# Residue replacements in a minibinder against human GIMAP1

The target was the AIG1-type G domain of human GTPase IMAP family member 1 (GIMAP1). Its site consisted mainly of two helices and the loops beside them.

Target sequence: ESTRRLILVGRTGAGKSATGNSILGQRRFFSRLGATSVTRACTTGSRRWDKCHVEVVDTPDIFSSQVSKTDPGCEERGHCYLLSAPGPHALLLVTQLGRFTAQDQQAVRQVRDMFGEDVLKWMVIVFTRKEDLAGGSLHDYVSNTENRALRELVAECGGRVCAFDNRATGREQEAQVEQLLGMVEGLVLEHKGAHYSNEVYELAQ

Starting minibinder, 85 residues: SRVERILDELDREYESGQSFEDAVRKVFGNLPGRIATQDVLLFLLREFLRRRGIDPRADGYDLVIEESVDADGRPVLRFRPVRRR

Folding the sequences together gives this model.
């Protein structure tokens, strides 16, 4: 019985927690709109999908600050490592369709700094607000975008993109999850069954 | 959980008379020099102290890691509270 570990990364406001809930098919993670105190702790959720145990780590607001020994967020980056040990099978960069900005670019830089330069080989870009495609093709959107930073990121991620309507329920919700987890399985096969790891993950066991 | 297992090991080493820093070295061995290592250790220290009823941030302190060398030239990490203001 296989485990698949997914980490949600991305800037504040991109829809990380909502995307995690869509993947899990349950309301596991708090959204920003529903919390009066900012939730700064990494949390996990899990589900079964086919013959896999799927684990999702939600990383609220830990990619928006510089690394600092006194920054409260730096401890939570360590928590993320421990929750996702021995290493993720995929990182899910959550970004809003049509709004890949400097803040998203900074989040990607923080992900590289935290996990290492090679981590993008395990990344899938998940666009929120799929309904804004209005039935159009995500592939065409990505191919035709004038946003050079986004085009370069997509190339670095091996073209791995998908889109979520986080309001979706039932069959549509399951179809979105099936598409995403299919990409994750393809990624696992591409890496011959391995998950991402580095010496910090080896420390965390 | 993995976090609880690690904390239990650190508690056992610490209660045997070692400093927290020595307990970390005993449980983990050599530590990689990557910045994320410090993040992991700071999280574990926070939880270790919380088990003992200590919350430095509620008391106006932040925790920092200082790096030095021992007599053999090996890197040594030390954890220190600093006044937030």
């Amino acid at each position: 019985e296989s485990t698949r570990r997914l980490i949600l990364v991305g800037r504040t406001g991109a829809g990380k927690s909502a995307t995690g809930n869509s993947i899990l098919g349950q309301r596991r993670f708090f959204s920003r709109l529903g919390a009066t105190s900012v939730t700064r702790a990494c949390t996990t959720g899990s589900r079964r999908w086919d013959k896999c145990h799927v684990e999702v780590v939600d990383t609220p607001d830990i990619f928006s600050s510089q690394v600092s020994k006194t920054d409260p967020g730096c401890e939570e980056r360590g928590h993320c490592y421990l929750l996702s040990a021995p290493g993720p099978h995929a990182l899910l960069l959550v970004t809003q369709l049509g709004r890949f900005t400097a803040q998203d670019q900074q989040a990607v830089r923080q992900v590289r700094d935290m996990f290492g330069e090679d981590v993008l080989k395990w990344m899938v870009i998940v666009f929120t607000r799929k309904e804004d495609l209005a039935g159009g093709s995500l592939h065409d959107y990505v191919s035709n975008t004038e946003n050079r930073a986004l085009r370069e990121l997509v190339a670095e991620c091996g073209g791995r993109v998908c889109a979520f309507d986080n309001r979706a329920t039932g069959r549509e919700q399951e179809a979105q999850v099936e598409q995403l987890l299919g990409m994750v399985e393809g990624l696992v096969l591409e890496h011959k069954g391995a998950h991402y790891s580095n010496e910090v993950y080896e420390l965390a066991q | 959980s993995r976090v609880e297992r690690i904390l239990d090991e650190l508690d056992r080493e610490y209660e045997s008379g070692q400093s927290f820093e020595d307990a970390v070295r005993k449980v983990f061995g050599n530590l990689p020099g990557r910045i994320a290592t410090q993040d992991v250790l700071l999280f574990l220290l926070r939880e270790f102290l919380r088990r003992r009823g200590i919350d430095p941030r509620a008391d106006g302190y932040d925790l920092v890691i200082e790096e030095s060398v021992d007599a053999d030239g090996r890197p040594v990490l030390r954890f220190r509270p600093v006044r937030r203001r």

In the starting model, binder helix 3 lay along the target helix spanning P72 to L83. Binder A36, V40, F43 and L44 covered a surface that included target G78, Y81 and L82. Binder D39 paired with target R77, and binder R46 and R57 with target E75. The binder loop before helix 3 met E199, V200 and L203 on the target's last helix.

All structures and outcomes described here came from computational prediction, and none was measured. Each trial was built on, and compared with, the best design up to that point, called the reference.

1. Replacing V with I at position 3 was predicted to improve binding. This residue in binder helix 1 rested against target L82 both before and after, and binder F43 gained a contact with target G78. Isoleucine keeps valine's branched, nonpolar character and adds one carbon, so it may have filled the space beside the leucine better. The replacement was carried forward.

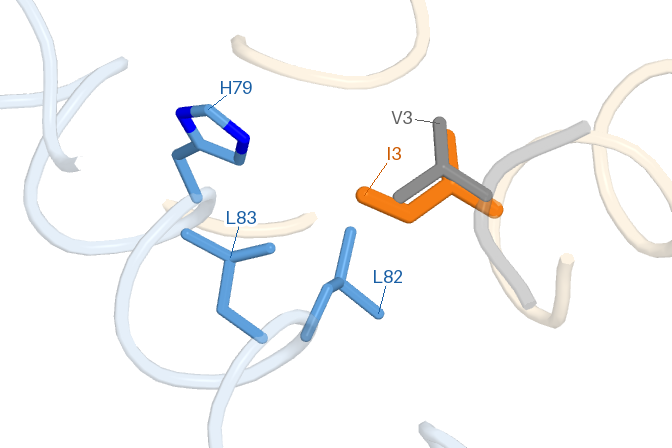
V to I at binder position 3 near target H79, L82 and L83, with the old side chain gray, the new one orange and target residues blue. In every panel, a dashed line is a polar contact in that particular model; a bond that most other predictions lack is treated as absent in the text.

2. With D to F at position 39, F to R at position 43 and R to E at position 57, computed binding went down sharply. In helix 3, binder F39 still touched target C74 and R77 but could not form a salt bridge. Binder R43 paired with target E76 and hydrogen-bonded to H79, while losing the ring's contacts with target E75 and G78. In the loop, binder E57 put a negative charge beside target E75, where arginine had formed a salt bridge. That repulsion was a plausible cause, although the trial did not separate the three effects. The reference was retained.

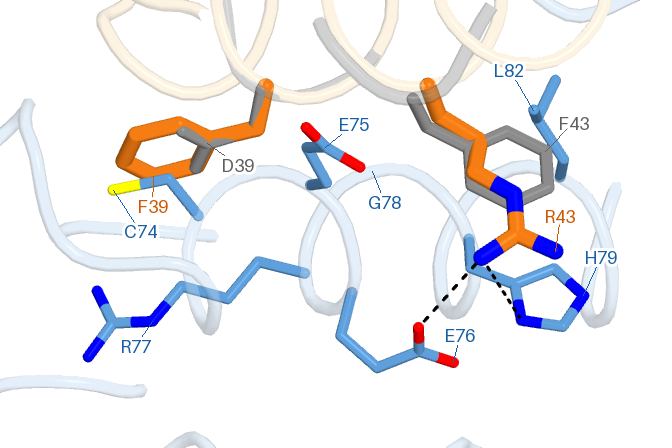
F to R at binder position 43 and D to F at position 39, with target C74 through H79 and L82.

3. The modelled interface improved with P to L at position 81. Neither residue, in binder strand 2, kept a steady contact with the target, so the contacts did not explain the gain. Proline lacks a backbone amide hydrogen and often fits strands poorly, and leucine may have supported the fold better. This design became the reference.

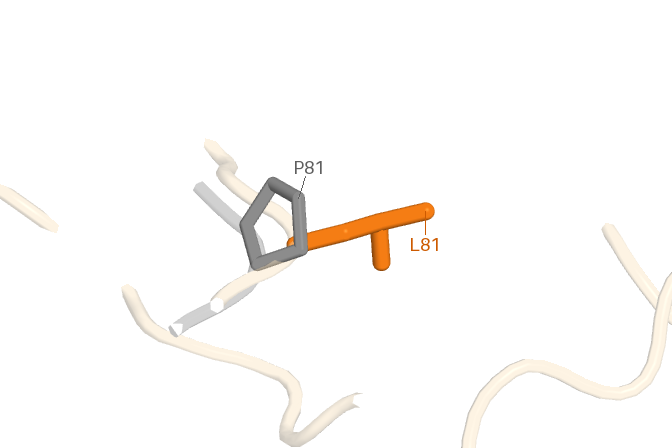
P to L at binder position 81, with no target residue near enough to draw.

4. The combination of D to E at position 39, V to L at position 40 and F to Y at position 43 was predicted to be very harmful. Binder E39 preserved the salt bridge to target R77. Binder L40 kept target L82 and reached A204, but lost G78 and Y81. Binder Y43 hydrogen-bonded to target H79 and also lost G78, while binder R46 no longer paired with target E76. A glycine lets a neighbouring helix approach closely, so these conservative but larger replacements may have spoiled a snug fit. None was kept.

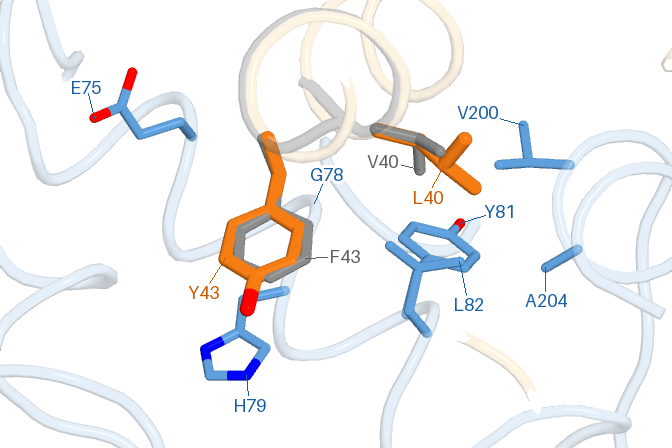
F to Y at binder position 43 and V to L at position 40, with target residues including G78, H79, Y81 and L82.

5. Changing I to F at position 3, P to S at position 32 and F to Y at position 43 made the design far less likely to bind, by the model. The binder could not be placed reliably, leaving no new contacts to interpret. In the reference, binder I3 and F43 had both touched target L82, and binder P32 had met target E199. Crowding around the leucine and a looser loop were both possible, but no single replacement could be blamed. All three were discarded.

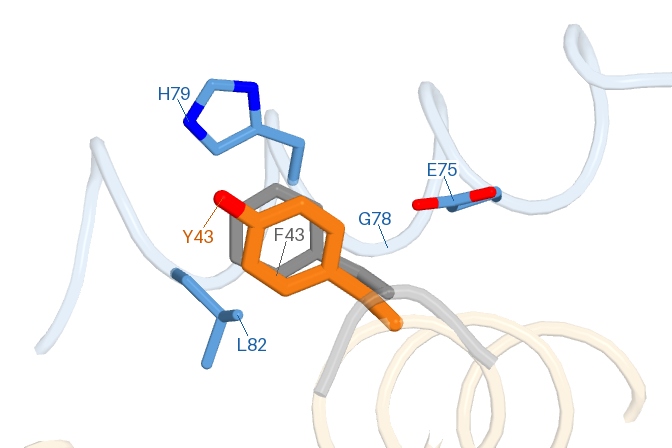
F to Y at binder position 43, with target E75, G78, H79 and L82.

6. The replacement of E with D at position 21 was predicted to be harmless, with no clear benefit. This helix 2 residue kept its charge and had no lasting contact with the target in either form. Contacts shifted elsewhere, including a new one between binder A36 and target M114, to little net effect. The reference stood.

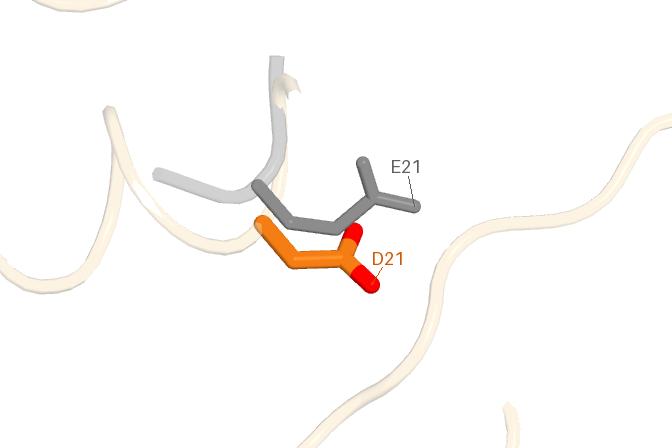
E to D at binder position 21, with no target residue close by.

7. Together, I to V at position 6, D to F at position 39 and R to A at position 57 were predicted to impair binding. Binder V6 lost the isoleucine's faint contacts with target L82 and A204. Binder F39 spread over target V67, K69, C74, R77 and M114, but gave up the salt bridge. Binder A57 lost the arginine's hydrogen bond to the target T70 backbone, its contact with P72 and its salt bridge to E75. The broader aromatic contact apparently did not offset the losses, and the set was dropped.

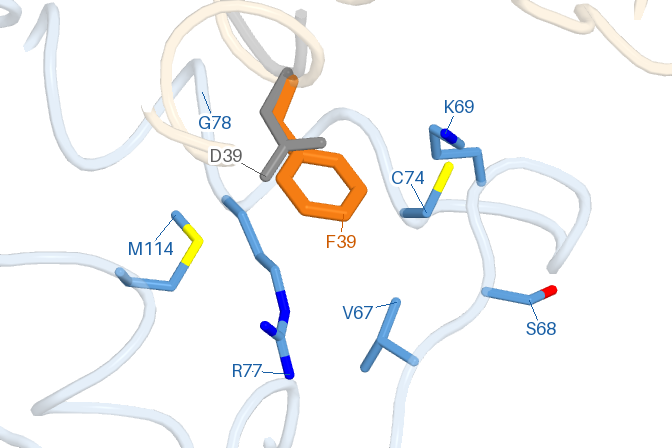
D to F at binder position 39, with target residues including V67, K69, C74, R77 and M114.

8. Computed binding stayed about level after R to G at position 2. Removing this helix 1 side chain ended its contact with target A85, and binder R5 lost a hydrogen bond to the backbone of target Q205. These peripheral interactions therefore seemed to contribute little. The reference kept its arginine.

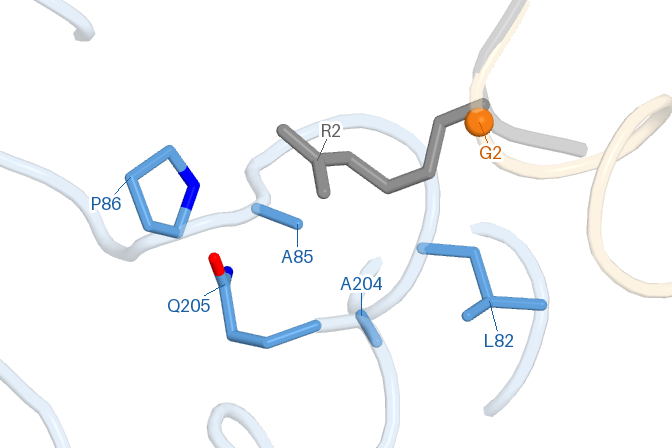
R to G at binder position 2, with target L82, A85, P86, A204 and Q205.

9. With Q to L at position 18, L to P at position 31 and D to Q at position 39, the modelled interface improved slightly. Of the binder's two altered loop residues, L18 had no steady target contact, and P31 only grazed target L203, as its predecessor had. Binder Q39 stayed against target C74 and R77 without the salt bridge, suggesting that a negative charge was not essential there. The contacts revealed no source for the gain. All three replacements entered the reference.

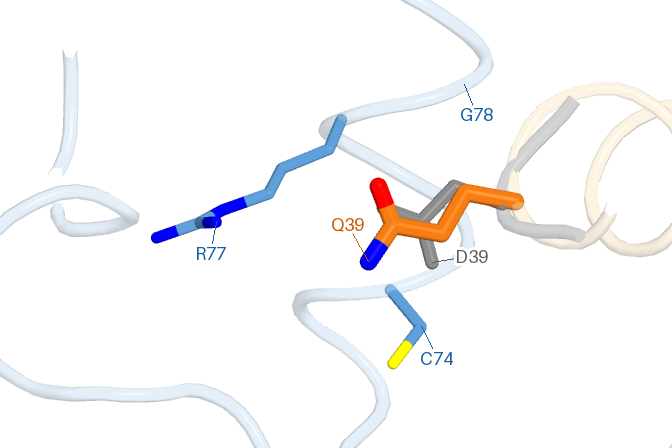
D to Q at binder position 39, with target C74, R77 and G78.

10. After R to L at position 2, Q to T at position 39 and D to T at position 62, the modelled interface deteriorated. Binder L2 made only marginal contacts. Binder T39 and T62 added hydrogen bonds to the target backbone at G78 and T70, respectively. However, binder A36 lost target V200, and binder F43 and R46 no longer nestled against target E75. Threonine branches close to the backbone and may have shifted helix 3, though its effect was not isolated. The reference was unchanged.

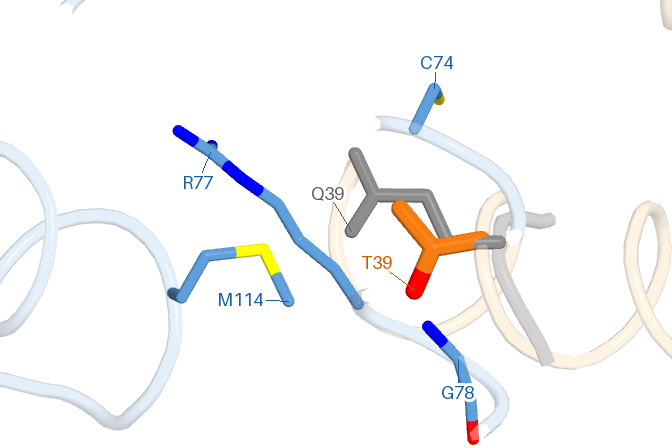
Q to T at binder position 39, with target C74, R77, G78 and M114.

11. On its own, R to E at position 57 was predicted to impair binding severely. The arginine had hydrogen-bonded to the backbone of target T70, lain against P72 and paired with E75. Glutamate lost all of this and brought two negative charges together. Farther away, binder R34 moved from target E199 to the backbone of M114 and F115, and binder Q39 lost target C74. Reversing one charge thus appeared to disturb much of the interface, which also offered a likely explanation for trial 2. The replacement was rejected.

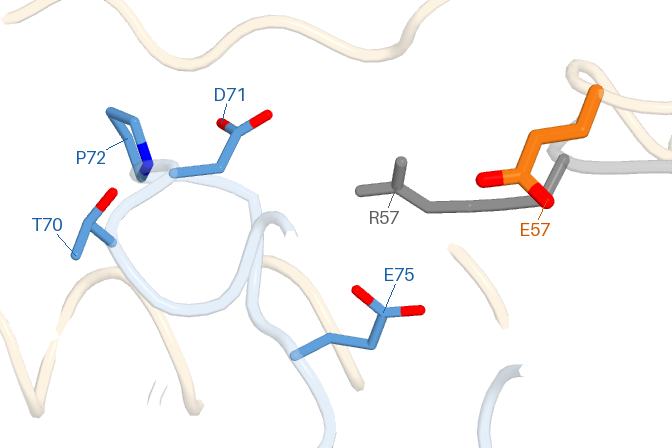
R to E at binder position 57, with target T70, D71, P72 and E75.

12. Computed binding fell steeply with R to L at position 2, A to F at position 36 and L to V at position 44. Binder L2 again only brushed the target. Binder F36 kept target V200 but lost Y81, and the shorter binder V44 scarcely reached target L82. The salt bridge from binder R34 to target E199 also disappeared. Too much bulk at one point on helix 3 and too little at another may have unseated it. None of the replacements was retained.

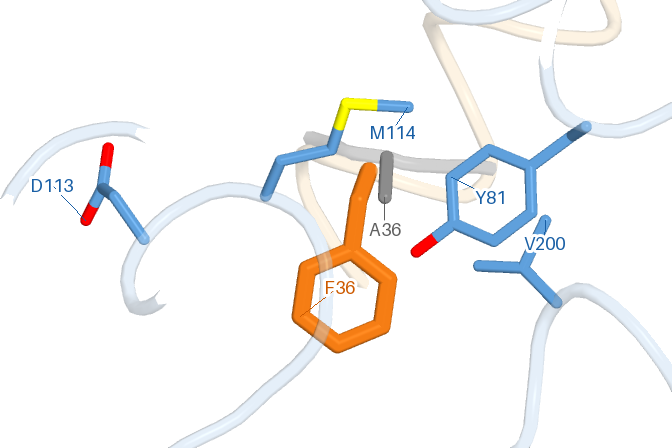
A to F at binder position 36, with target Y81, D113, M114 and V200.

13. The set of R to S at position 34, I to E at position 35 and I to A at position 65 was predicted to be slightly helpful. Binder S34 gave up the salt bridge to target E199, which suggested that this pair was dispensable. Binder E35 lightly touched target V67, and binder A65 remained at the fringe of target K69. Such faint contacts did not account for the improvement. All three replacements were carried forward.

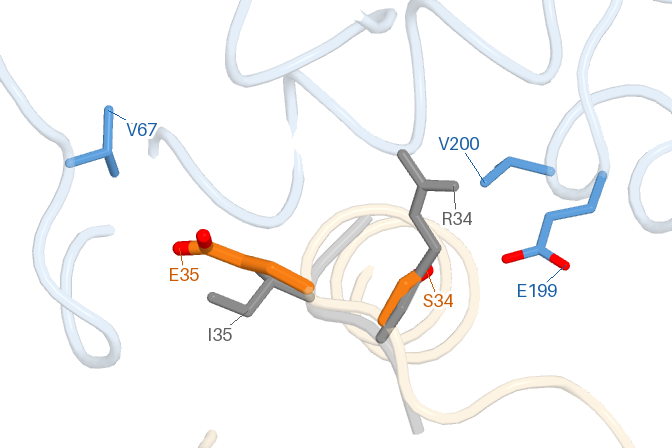
R to S at binder position 34 and I to E at position 35, with target V67, E199 and V200.

14. Changing K to E at position 26 left the design about as likely to bind, by the model. Neither side chain in helix 2 engaged the target steadily, although binder P31 settled against target L203. Unlike the charge reversal at position 57, this one had no target partner to lose. It was not adopted in this trial.

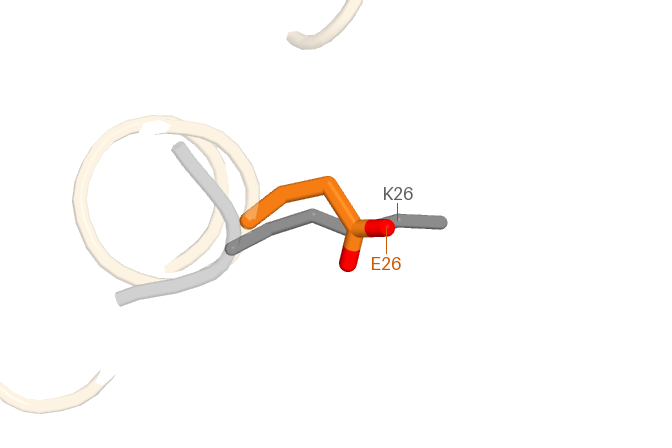
K to E at binder position 26, with no target residue within drawing range.

15. With K to E at position 26, G to L at position 33, S to A at position 68 and R to Q at position 85, computed binding went up slightly. None of these binder positions held a steady target contact before or after, so any benefit was presumably indirect. Because the replacement at position 26 had been neutral alone, the gain probably depended on one or more of the others. All four were kept.

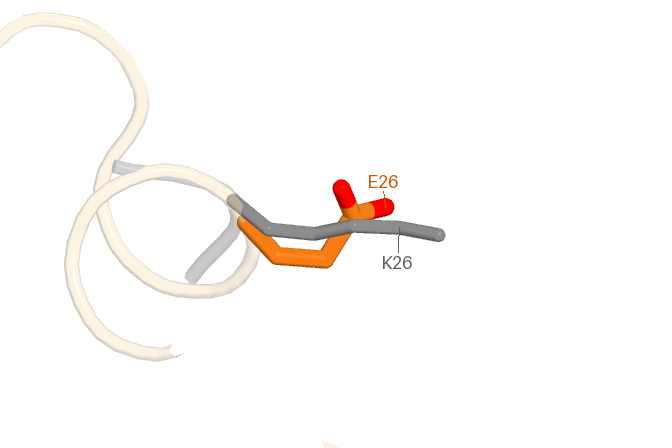
K to E at binder position 26, with no target residue close enough to appear.

The design from trial 15 was the best overall, combining the replacements from trials 1, 3, 9, 13 and 15. Its interface was confidently predicted, and by the model it was far more likely to bind than the starting design.

Final sequence: SRIERILDELDREYESGLSFEDAVREVFGNPPLSEATQQVLLFLLREFLRRRGIDPRADGYDLVAEEAVDADGRPVLRFRLVRRQ

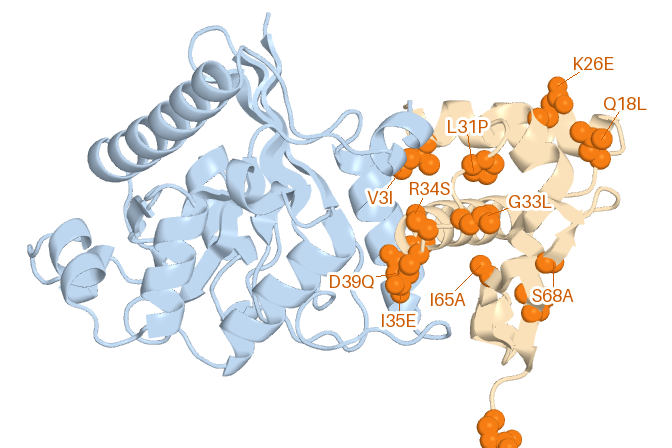
The final complex, with the target pale blue, the binder pale orange and side chains that differ from the start shown as orange spheres.

For this target, the predictions favored a closely fitted nonpolar face, with positive charge beside it. That face used a small A36 against target Y81 and V200, a compact V40 and an aromatic F43 over target G78, and aliphatic I3 and L44 against target L82. Binder R46 and R57 paired with target E75, and R46 with E76 too. Single replacements directly supported isoleucine over valine at position 3 and arginine over glutamate at position 57, whereas the other preferences rested on grouped replacements or persistent contacts. Binder position 39 accepted neutral glutamine, positions 2 and 34 did not need arginine, and leucine was favored over proline in strand 2. The predictions argued against an acidic residue facing target E75 and, less certainly, against enlarging binder positions 36, 40 and 43 or shortening position 44.